Tuning an antibody against a Leptospira protein

The surface this antibody covers is mostly helical, with neighboring strands at one side, and it mixes greasy side chains with polar ones. It belongs to ABC-three component system middle component 6 from Leptospira meyeri, and the sequence shown may be a single domain.

Target: MIMPSKVIKPKDSLVNIGHSIIQILITESRSIDELLEILQNGSLSIDLEKLYLTLNFLFQIDLIEIEDETQKIILKQPQI

Starting antibody variable domains: VH: QVQLVQSGAEVKKPGSSVKVSCKASGGTLDYYEVSWVRQAPGQGLEWMGGIFPIVGVANYAQKFQGRVTITADESTSTAYMELSSLRSEDTAVYYCARLVLPGGFAAGYLGVWGQGTLVTVSS VL: AIRMTQSPSSVSASVGDRVTITCRASQGIGRFLAWYQQKPGRAPKLLISTASNLQSGVPSRFSGGGSGRGFTLTISSLQLEDFATYYCQQVITRRWTFGQGTKVEIK

Predicted structure:
């Protein structure tokens, strides 16, 4: 019998989604549609709005960038 | 339906500091970045910095680095901008603005604006 | 920092006129450009995101175009409520920068 899990606070959800995105991008750049599909298959309760908000956060802290020609999302190289 | 309500106008002396508040009404700030933008009389818009209130991560325009501090209180859905060592050229209307994500995740699309706070610096 | 330059600085026009405002970036910004409208004593209002995406509630007489370094905002048939100052903004880098503004005035 599967029991309901604890309610995840908004802060914890943002961090969990962000971590999952980084794990995906370590292996390969992805489009937004690819990220959404992978995350949803991974049992995260995520919609496009939350994905955009999380990507925006990662973009603003300089962890990801967008490749102009492909519009794929790229993990930026860690500092030094 | 989120609205941003800012603190009232202030008159300040040179060398002092000002702290402007920006409270979300009808929602929370949560995942959304809040930016501060100022406008001197008769001049254009100038981005000062922004913060992600949920994690407290702030970023500043180089021009204001060292004089501006942007903070947030997630529990009250309020962001703050403090500008120190005020000069007469800091006389401006100061706006807070919240990010919106219309069709993408690109940062800096400021879709929800506070009413503005006039800060006058005069001797 | 990415410099955003608008032209003209001002334009005098009559109701019904077609008005075109240009915004140029000092380096390529893709389509990461916003347009704002500001009336005196009011906060700016987001009109267009992603160079050409019209925001909800914005009249269809407004349109945006361009990519890379050159962008336009066009008002196909100017109305009284359109007399305002218009700003472009680049949103590709963390140092969000605005153009200096273009004032649209009654002729």
């Amino acid at each position: 019998m599967i029991m309901p899990s604890k309610v995840i606070k908004p802060k914890d959800s943002l961090v969990n989604i962000g971590h999952s995105i980084i794990q995906i991008l370590i292996t390969e750049s992805r489009s937004i549609d690819e990220l959404l599909e992978i995350l949803q298959n991974g049992s995260l309760s995520i919609d496009l709005e939350k994905l955009y908000l999380t990507l925006n956060f990662l973009f603003q802290i300089d962890l990801i960038e967008i490749e102009d020609e492909t519009q794929k999302i790229i993990l930026k190289q860690p500092q030094i | 339906q989120v609205q941003l309500v800012q603190s009232g106008a202030e008159v300040k002396k040179p060398g002092s500091s000002v702290k402007v508040s920006c409270k979300a009404s009808g929602g929370t700030l949560d995942y959304y970045e809040v930016s501060w933008v100022r406008q001197a009389p008769g001049q254009g818009l100038e981005w000062m910095g922004g913060i992600f209130p949920i994690v407290g991560v702030a970023n500043y325009a180089q021009k204001f680095q060292g004089r501006v501090t942007i903070t947030a209180d997630e529990s009250t859905s309020t962001a703050y901008m403090e500008l120190s060592s005020l000069r007469s050229e800091d006389t401006a209307v100061y706006y807070c603005a919240r990010l919106v994500l219309p069709g993408g995740f690109a940062a800096g699309y400021l879709g929800v604006w506070g009413q503005g706070t006039l800060v006058t610096v005069s001797s | 920092a990415i410099r955003m330059t608008q032209s003209p600085s001002s334009v005098s026009a009559s109701v019904g006129d077609r008005v075109t405002i240009t915004c140029r970036a000092s380096q390529g910004i893709g389509r990461f450009l916003a347009w704002y409208q500001q009336k005196p004593g009011r906060a700016p209002k987001l009109l267009i995101s992603t160079a050409s995406n019209l925001q909800s509630g914005v009249p269809s007489r407004f349109s945006g175009g361009g990519s890379g370094r050159g962008f336009t905002l066009t008002i196909s048939s100017l109305q009284l409520e359109d007399f305002a100052t218009y700003y472009c903004q680049q949103v590709i880098t963390r140092r969000w920068t605005f153009g200096q503004g273009t004032k649209v005035e009654i002729k």

All structures and binding effects here are computed, and only experiments could confirm them. H: and L: mark the antibody's heavy and light chains, each numbered sequentially, while residues without a prefix belong to the target.

At the start, heavy-chain loops CDR-H1 and CDR-H2 span helical residues from P10 to Q60. CDR-H3 sets H:F105 among I32, Y52, L55, N56, F59 and the strand residues I64, I66 and I73. The light chain meets Q60, D62 and I66. Each mutant is built on, and compared with, the working design, meaning the best so far.

What does H:G50N/H:A107P do to the starting design?

Prediction: The mutant ranks about level, and neither change is kept. In CDR-H2, asparagine adds a hydrogen bond to Q60 where glycine had no steady contact. In CDR-H3, position 107 shifts from Q60 to F59, while H:F105 loses both its backbone hydrogen bond to N56 and its contact with I73. Gains and losses may cancel.

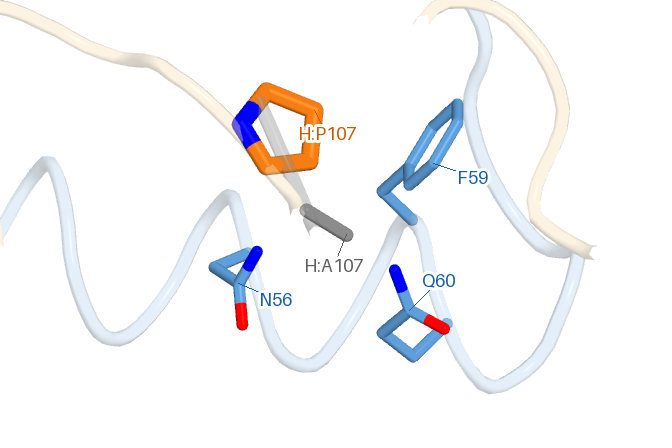
H:A107P near N56, F59 and Q60, with the old side chain gray, the new one orange and target residues blue. Only one of the repeated predictions is pictured each time, with dashes for its possible hydrogen bonds; some don't hold up in repeat predictions, and the text doesn't count them.

How does the double proline H:A106P/H:A107P fare?

Prediction: Predicted affinity increases, and this becomes the working design. H:A106 only grazed N56, but its replacement rests against F59 and I66. H:P107 adds N56 and F59 to the alanine's Q60 contact, and the H:G104 backbone gains a hydrogen bond to N56, although H:Y31 loses its bonds to P10 and S13. Prolines restrict the backbone and offer nonpolar rings, so the pair may hold CDR-H3 in a shape that fits.

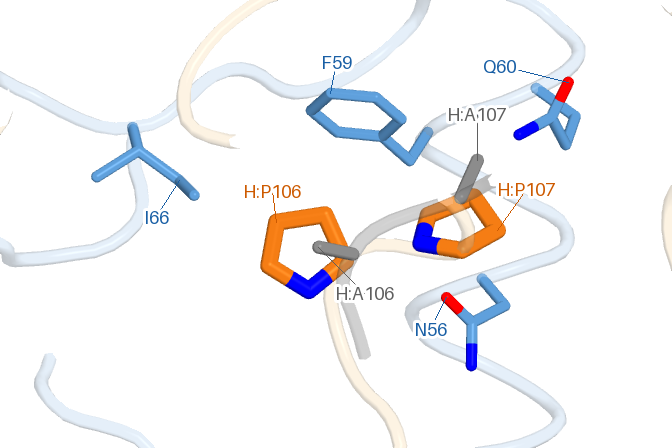
H:A106P and H:A107P with N56, F59, Q60 and I66.

What follows from H:G103L/H:F105Y, both in CDR-H3?

Prediction: This mutant is predicted to bind worse and is set aside. H:G103 brushed Y52, and leucine makes no steady contact. H:F105 filled a largely hydrophobic pocket, whereas tyrosine only skims I32 and Y52. Its hydroxyl may be hard to accommodate there, though this pair alone cannot assign the blame.

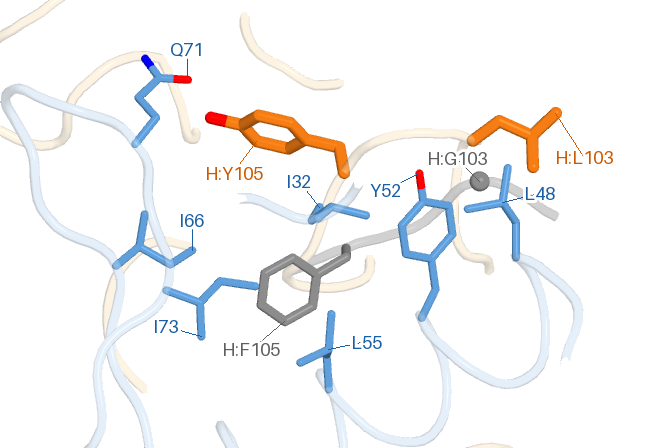
H:F105Y and H:G103L with target residues including I32, Y52, L55 and I66.

What about methionines in CDR-H1 and CDR-H2, H:Y32M/H:I54M?

Prediction: The ranking hardly moves, so the working design stays. Position 32 gives up L53 for a faint touch on Q60, and position 54 trades P10 for L14 while keeping K11. The salt bridge between L:R94 and D62 also goes. These contacts appear to allow some rearrangement.

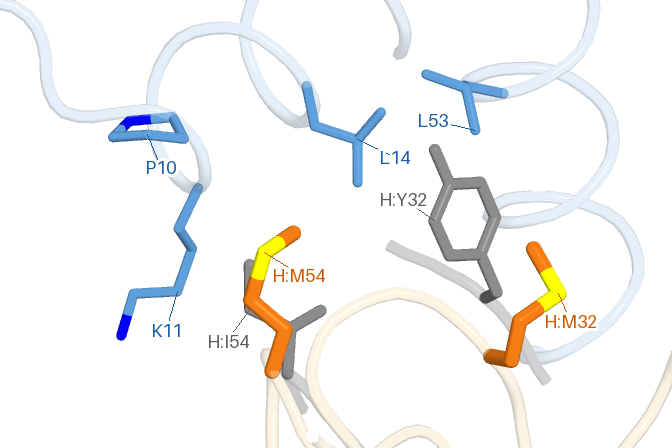
H:I54M and H:Y32M with P10, K11, L14 and L53.

What does H:G103L do alone?

Prediction: Predicted affinity is essentially unchanged, and glycine stays. Leucine now lies against E49, Y52 and L53, where glycine only brushed Y52, yet the added contact brings no clear gain. Since leucine is tolerated by itself, H:F105Y is the likelier cause of the earlier pair's decline.

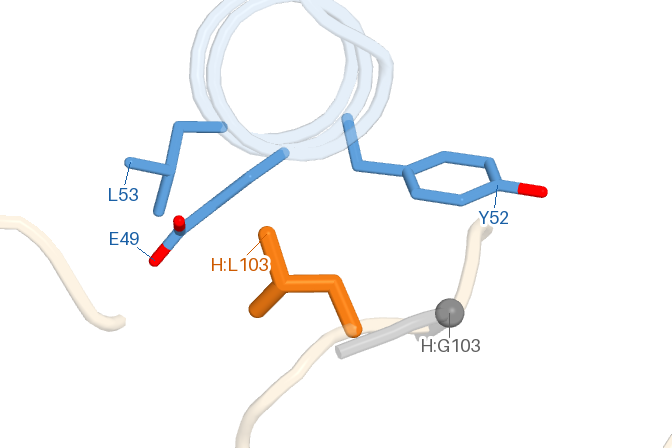
H:G103L with E49, Y52 and L53.

Where does H:Y31F/H:F52L rank?

Prediction: It ranks alongside the working design and is not adopted. Without its hydroxyl, the CDR-H1 ring keeps L14 but leaves P10 and L53. Leucine at CDR-H2 position 52 meets F57 and Q60 just as phenylalanine did, suggesting that those contacts need no aromatic ring.

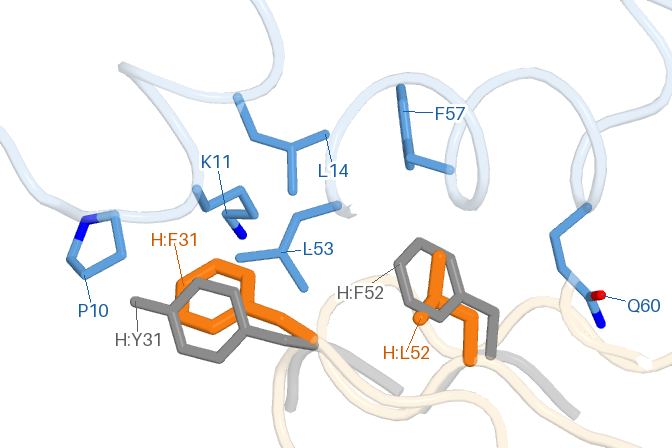
H:Y31F and H:F52L with target residues including P10, L14, L53, F57 and Q60.

What is the effect of H:V55W/H:P107T?

Prediction: The pair is predicted to diminish binding and is dropped. The bulky tryptophan in CDR-H2 keeps valine's F57 contact and exchanges K11 for L14. Threonine touches N56 and hydrogen-bonds to it through the backbone, but gives up proline's contacts with F59 and Q60. Either the added bulk or the lost proline could be responsible.

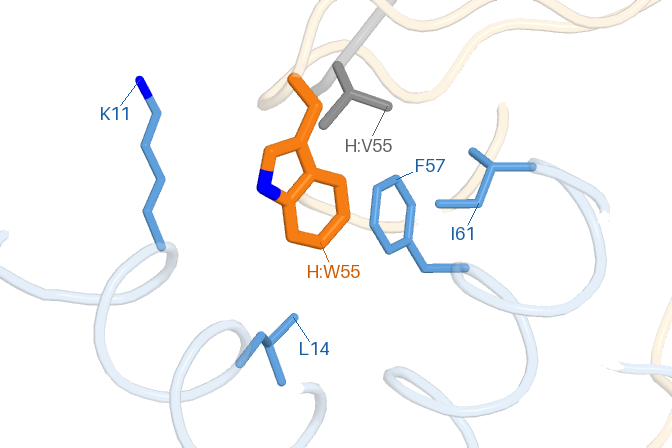
H:V55W with K11, L14, F57 and I61.

What happens with a negative charge, H:G103E?

Prediction: The mutant is predicted to bind about as well, and the change is not kept. Glutamate makes no steady contact in place of glycine's light touch on Y52. It may simply face the solvent, where a charge costs little.

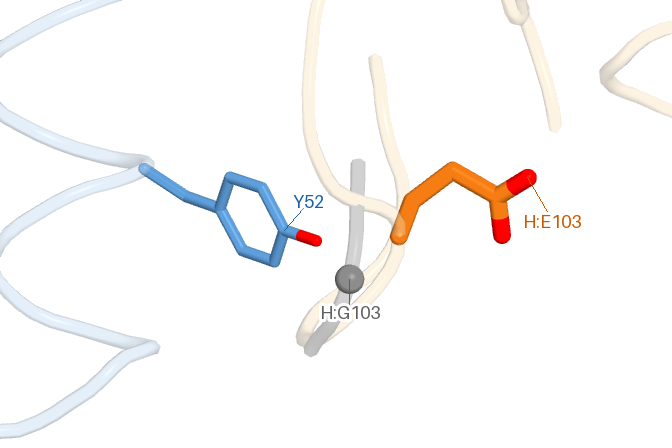
H:G103E beside Y52.

How does H:G103Y/H:P107L compare?

Prediction: It ranks lower, leaving the working design in place. Tyrosine only grazes L48, much as glycine grazed Y52. Leucine keeps F59 and reaches I66, but abandons N56 and Q60. The H:G104 backbone bond switches from N56 to Y52, and H:F105 loses Y52 and L55. The loop seems to sit differently, perhaps for want of the proline, though the tyrosine may contribute.

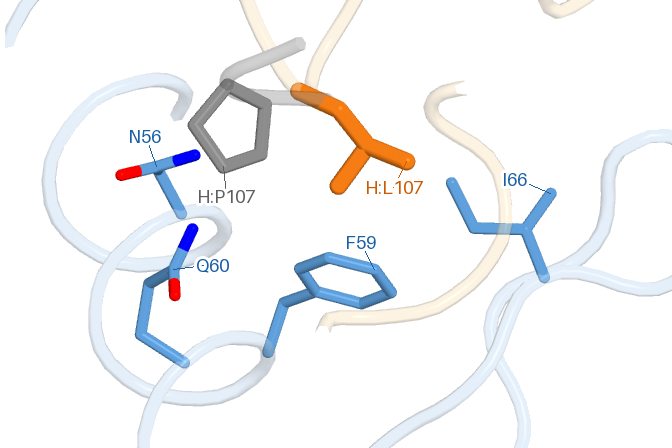
H:P107L with N56, F59, Q60 and I66.

What does the single change H:F105Q do?

Prediction: Predicted affinity decreases sharply, and phenylalanine stays. The ring was nested among I32, Y52, L55, F59 and the strand isoleucines, and with glutamine the antibody can no longer be placed reliably on the target. A flexible polar amide is probably a poor filling for this pocket. Together with the tyrosine result, this points to a need for a nonpolar ring.

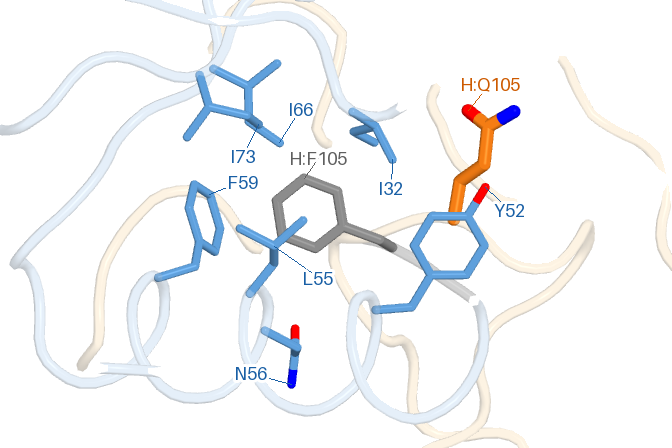
H:F105Q with I32, Y52, L55, N56, F59, I66 and I73.

What comes of changing both chains with H:F52M/L:F32L?

Prediction: The pair is predicted to boost binding, and both changes enter the working design. Methionine keeps the F57 contact, and the position's backbone now hydrogen-bonds to Q60. In CDR-L1, leucine touches I66 and Q71 just as phenylalanine did. Slimmer side chains may let the loops settle more comfortably, but the contacts differ little and neither change is tested alone.

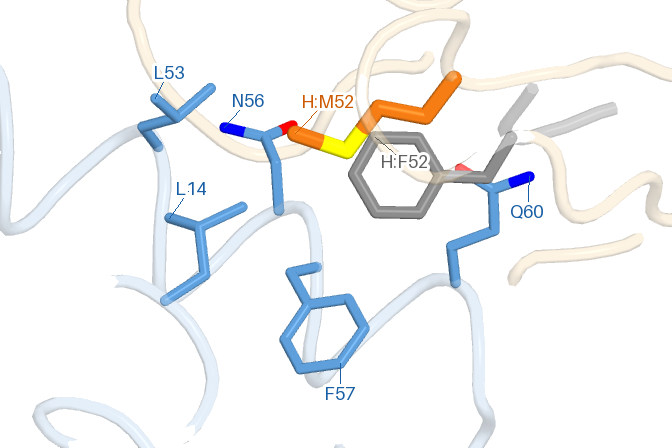
H:F52M with L14, L53, N56, F57 and Q60.

How does H:V55D fare in CDR-H2?

Prediction: It is predicted to bind far worse and is discarded. Valine rested on F57, whereas the aspartate mutant yields no dependable bound arrangement. A likely reason is the cost of taking a charged group out of water and pressing it against a greasy ring.

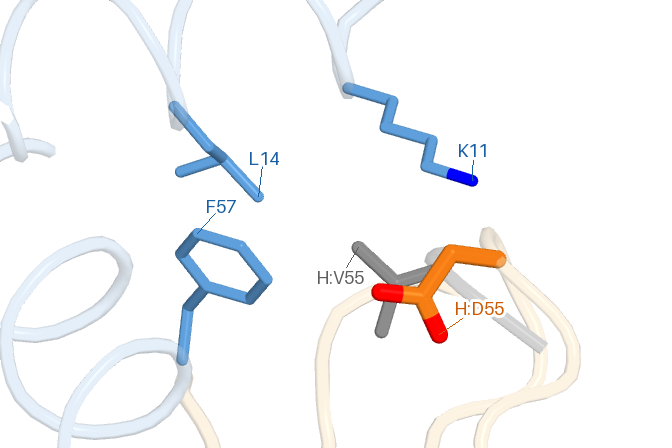
H:V55D, overlaid on the earlier design's bound position, with K11, L14 and F57.

What does H:G50N do by itself in the present working design?

Prediction: The mutant ranks higher and becomes the working design. Asparagine hydrogen-bonds to Q60, which glycine scarcely reached, and two amides are natural partners. H:V57 also gains contact with Q60, H:E33 with N56 and H:F105 with I32, while L:W96 leaves F59. The same bond appeared in the first mutant without a net gain, so its value may depend on the surrounding residues.

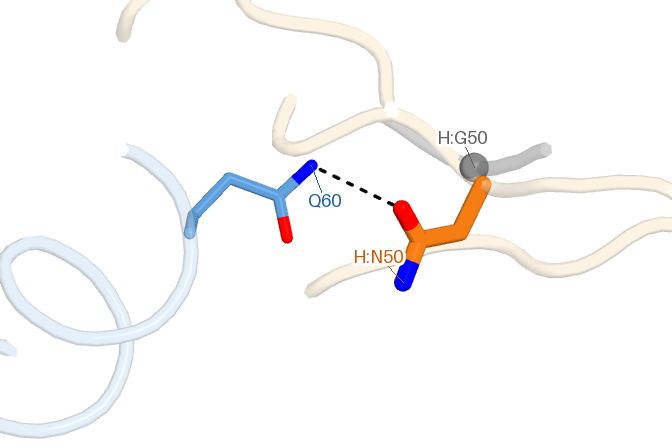
H:G50N beside Q60.

What is the result of H:N50G/L:T93S?

Prediction: Predicted affinity decreases, so the working design stands. Glycine forfeits the Q60 hydrogen bond, H:V57 loses Q60 and I61, and H:E33 loses N56, although L:W96 regains F59. In CDR-L3, serine skims F59 as threonine did. Since this largely undoes the previous gains in contact, losing the asparagine is the likelier cause.

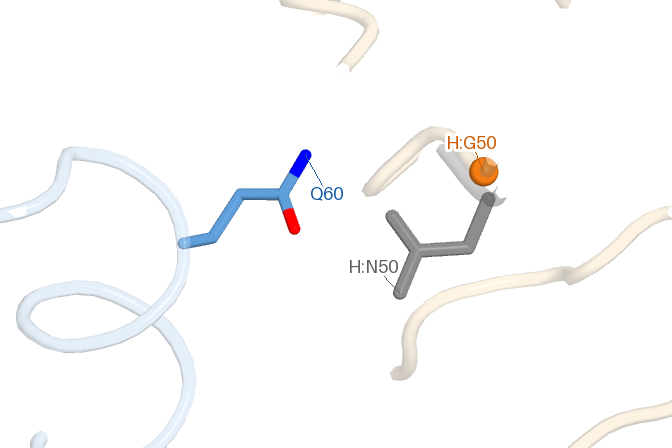
H:N50G beside Q60.

And what of H:G104N/H:P106M in CDR-H3?

Prediction: This mutant ranks far lower, and neither change is kept. Asparagine loses glycine's backbone hydrogen bond to N56 and only brushes Y52. Methionine adds F59 to proline's I66 contact, but H:M52 slips from N56 and Q60, and H:E33 from N56. Glycine permits unusual backbone angles and proline limits them, so replacing either could distort the loop around H:F105.

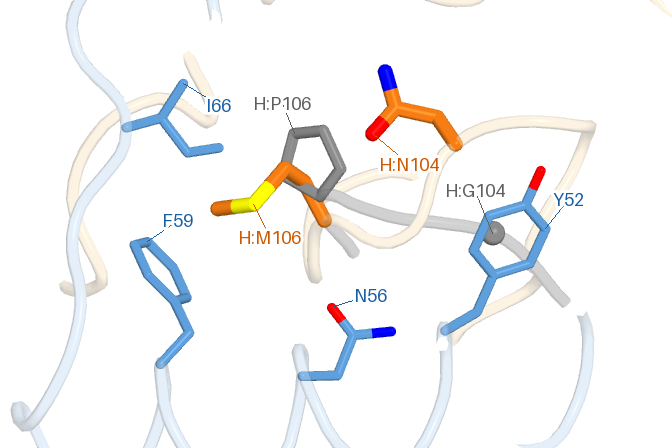
H:P106M and H:G104N with Y52, N56, F59 and I66.

The best design overall carries H:G50N/H:F52M/H:A106P/H:A107P/L:F32L. It ranks far higher than the start, and its interface is predicted with confidence.

Final design: VH: QVQLVQSGAEVKKPGSSVKVSCKASGGTLDYYEVSWVRQAPGQGLEWMGNIMPIVGVANYAQKFQGRVTITADESTSTAYMELSSLRSEDTAVYYCARLVLPGGFPPGYLGVWGQGTLVTVSS VL: AIRMTQSPSSVSASVGDRVTITCRASQGIGRLLAWYQQKPGRAPKLLISTASNLQSGVPSRFSGGGSGRGFTLTISSLQLEDFATYYCQQVITRRWTFGQGTKVEIK

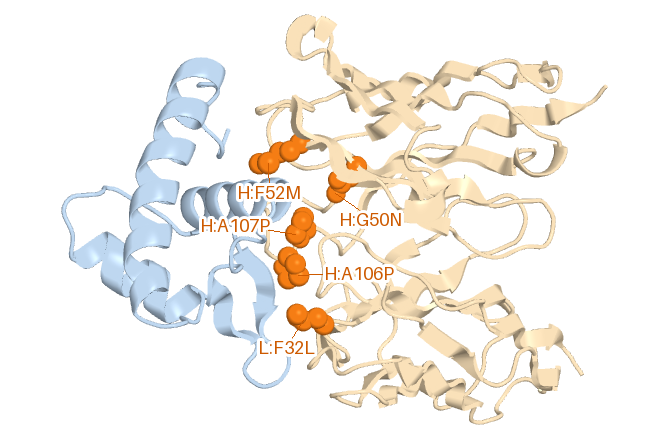
The final complex, with the target pale blue, the antibody pale orange and side chains that differ from the start as orange spheres.

For this target, the predictions favor a phenylalanine at H:105, filling the pocket lined by I32, Y52, L55, F59, I64, I66 and I73. Around it they favor glycine at H:104, whose backbone bonds to N56, and prolines at H:106 and H:107, lying on I66 and F59. Q60 suits a polar partner, supplied by asparagine at H:50 and joined in the final model by H:N59. F57 suits nonpolar neighbors such as valine at H:55 and methionine at H:52, the latter favored together with leucine at L:32, beside I66 and Q71.

The models are more forgiving at H:31, H:32 and H:54, and at H:103, where neither leucine nor glutamate matters much. They argue against polar groups at H:105, a negative charge at H:55, and replacing the glycine and prolines that flank H:F105, although that last warning rests on paired changes.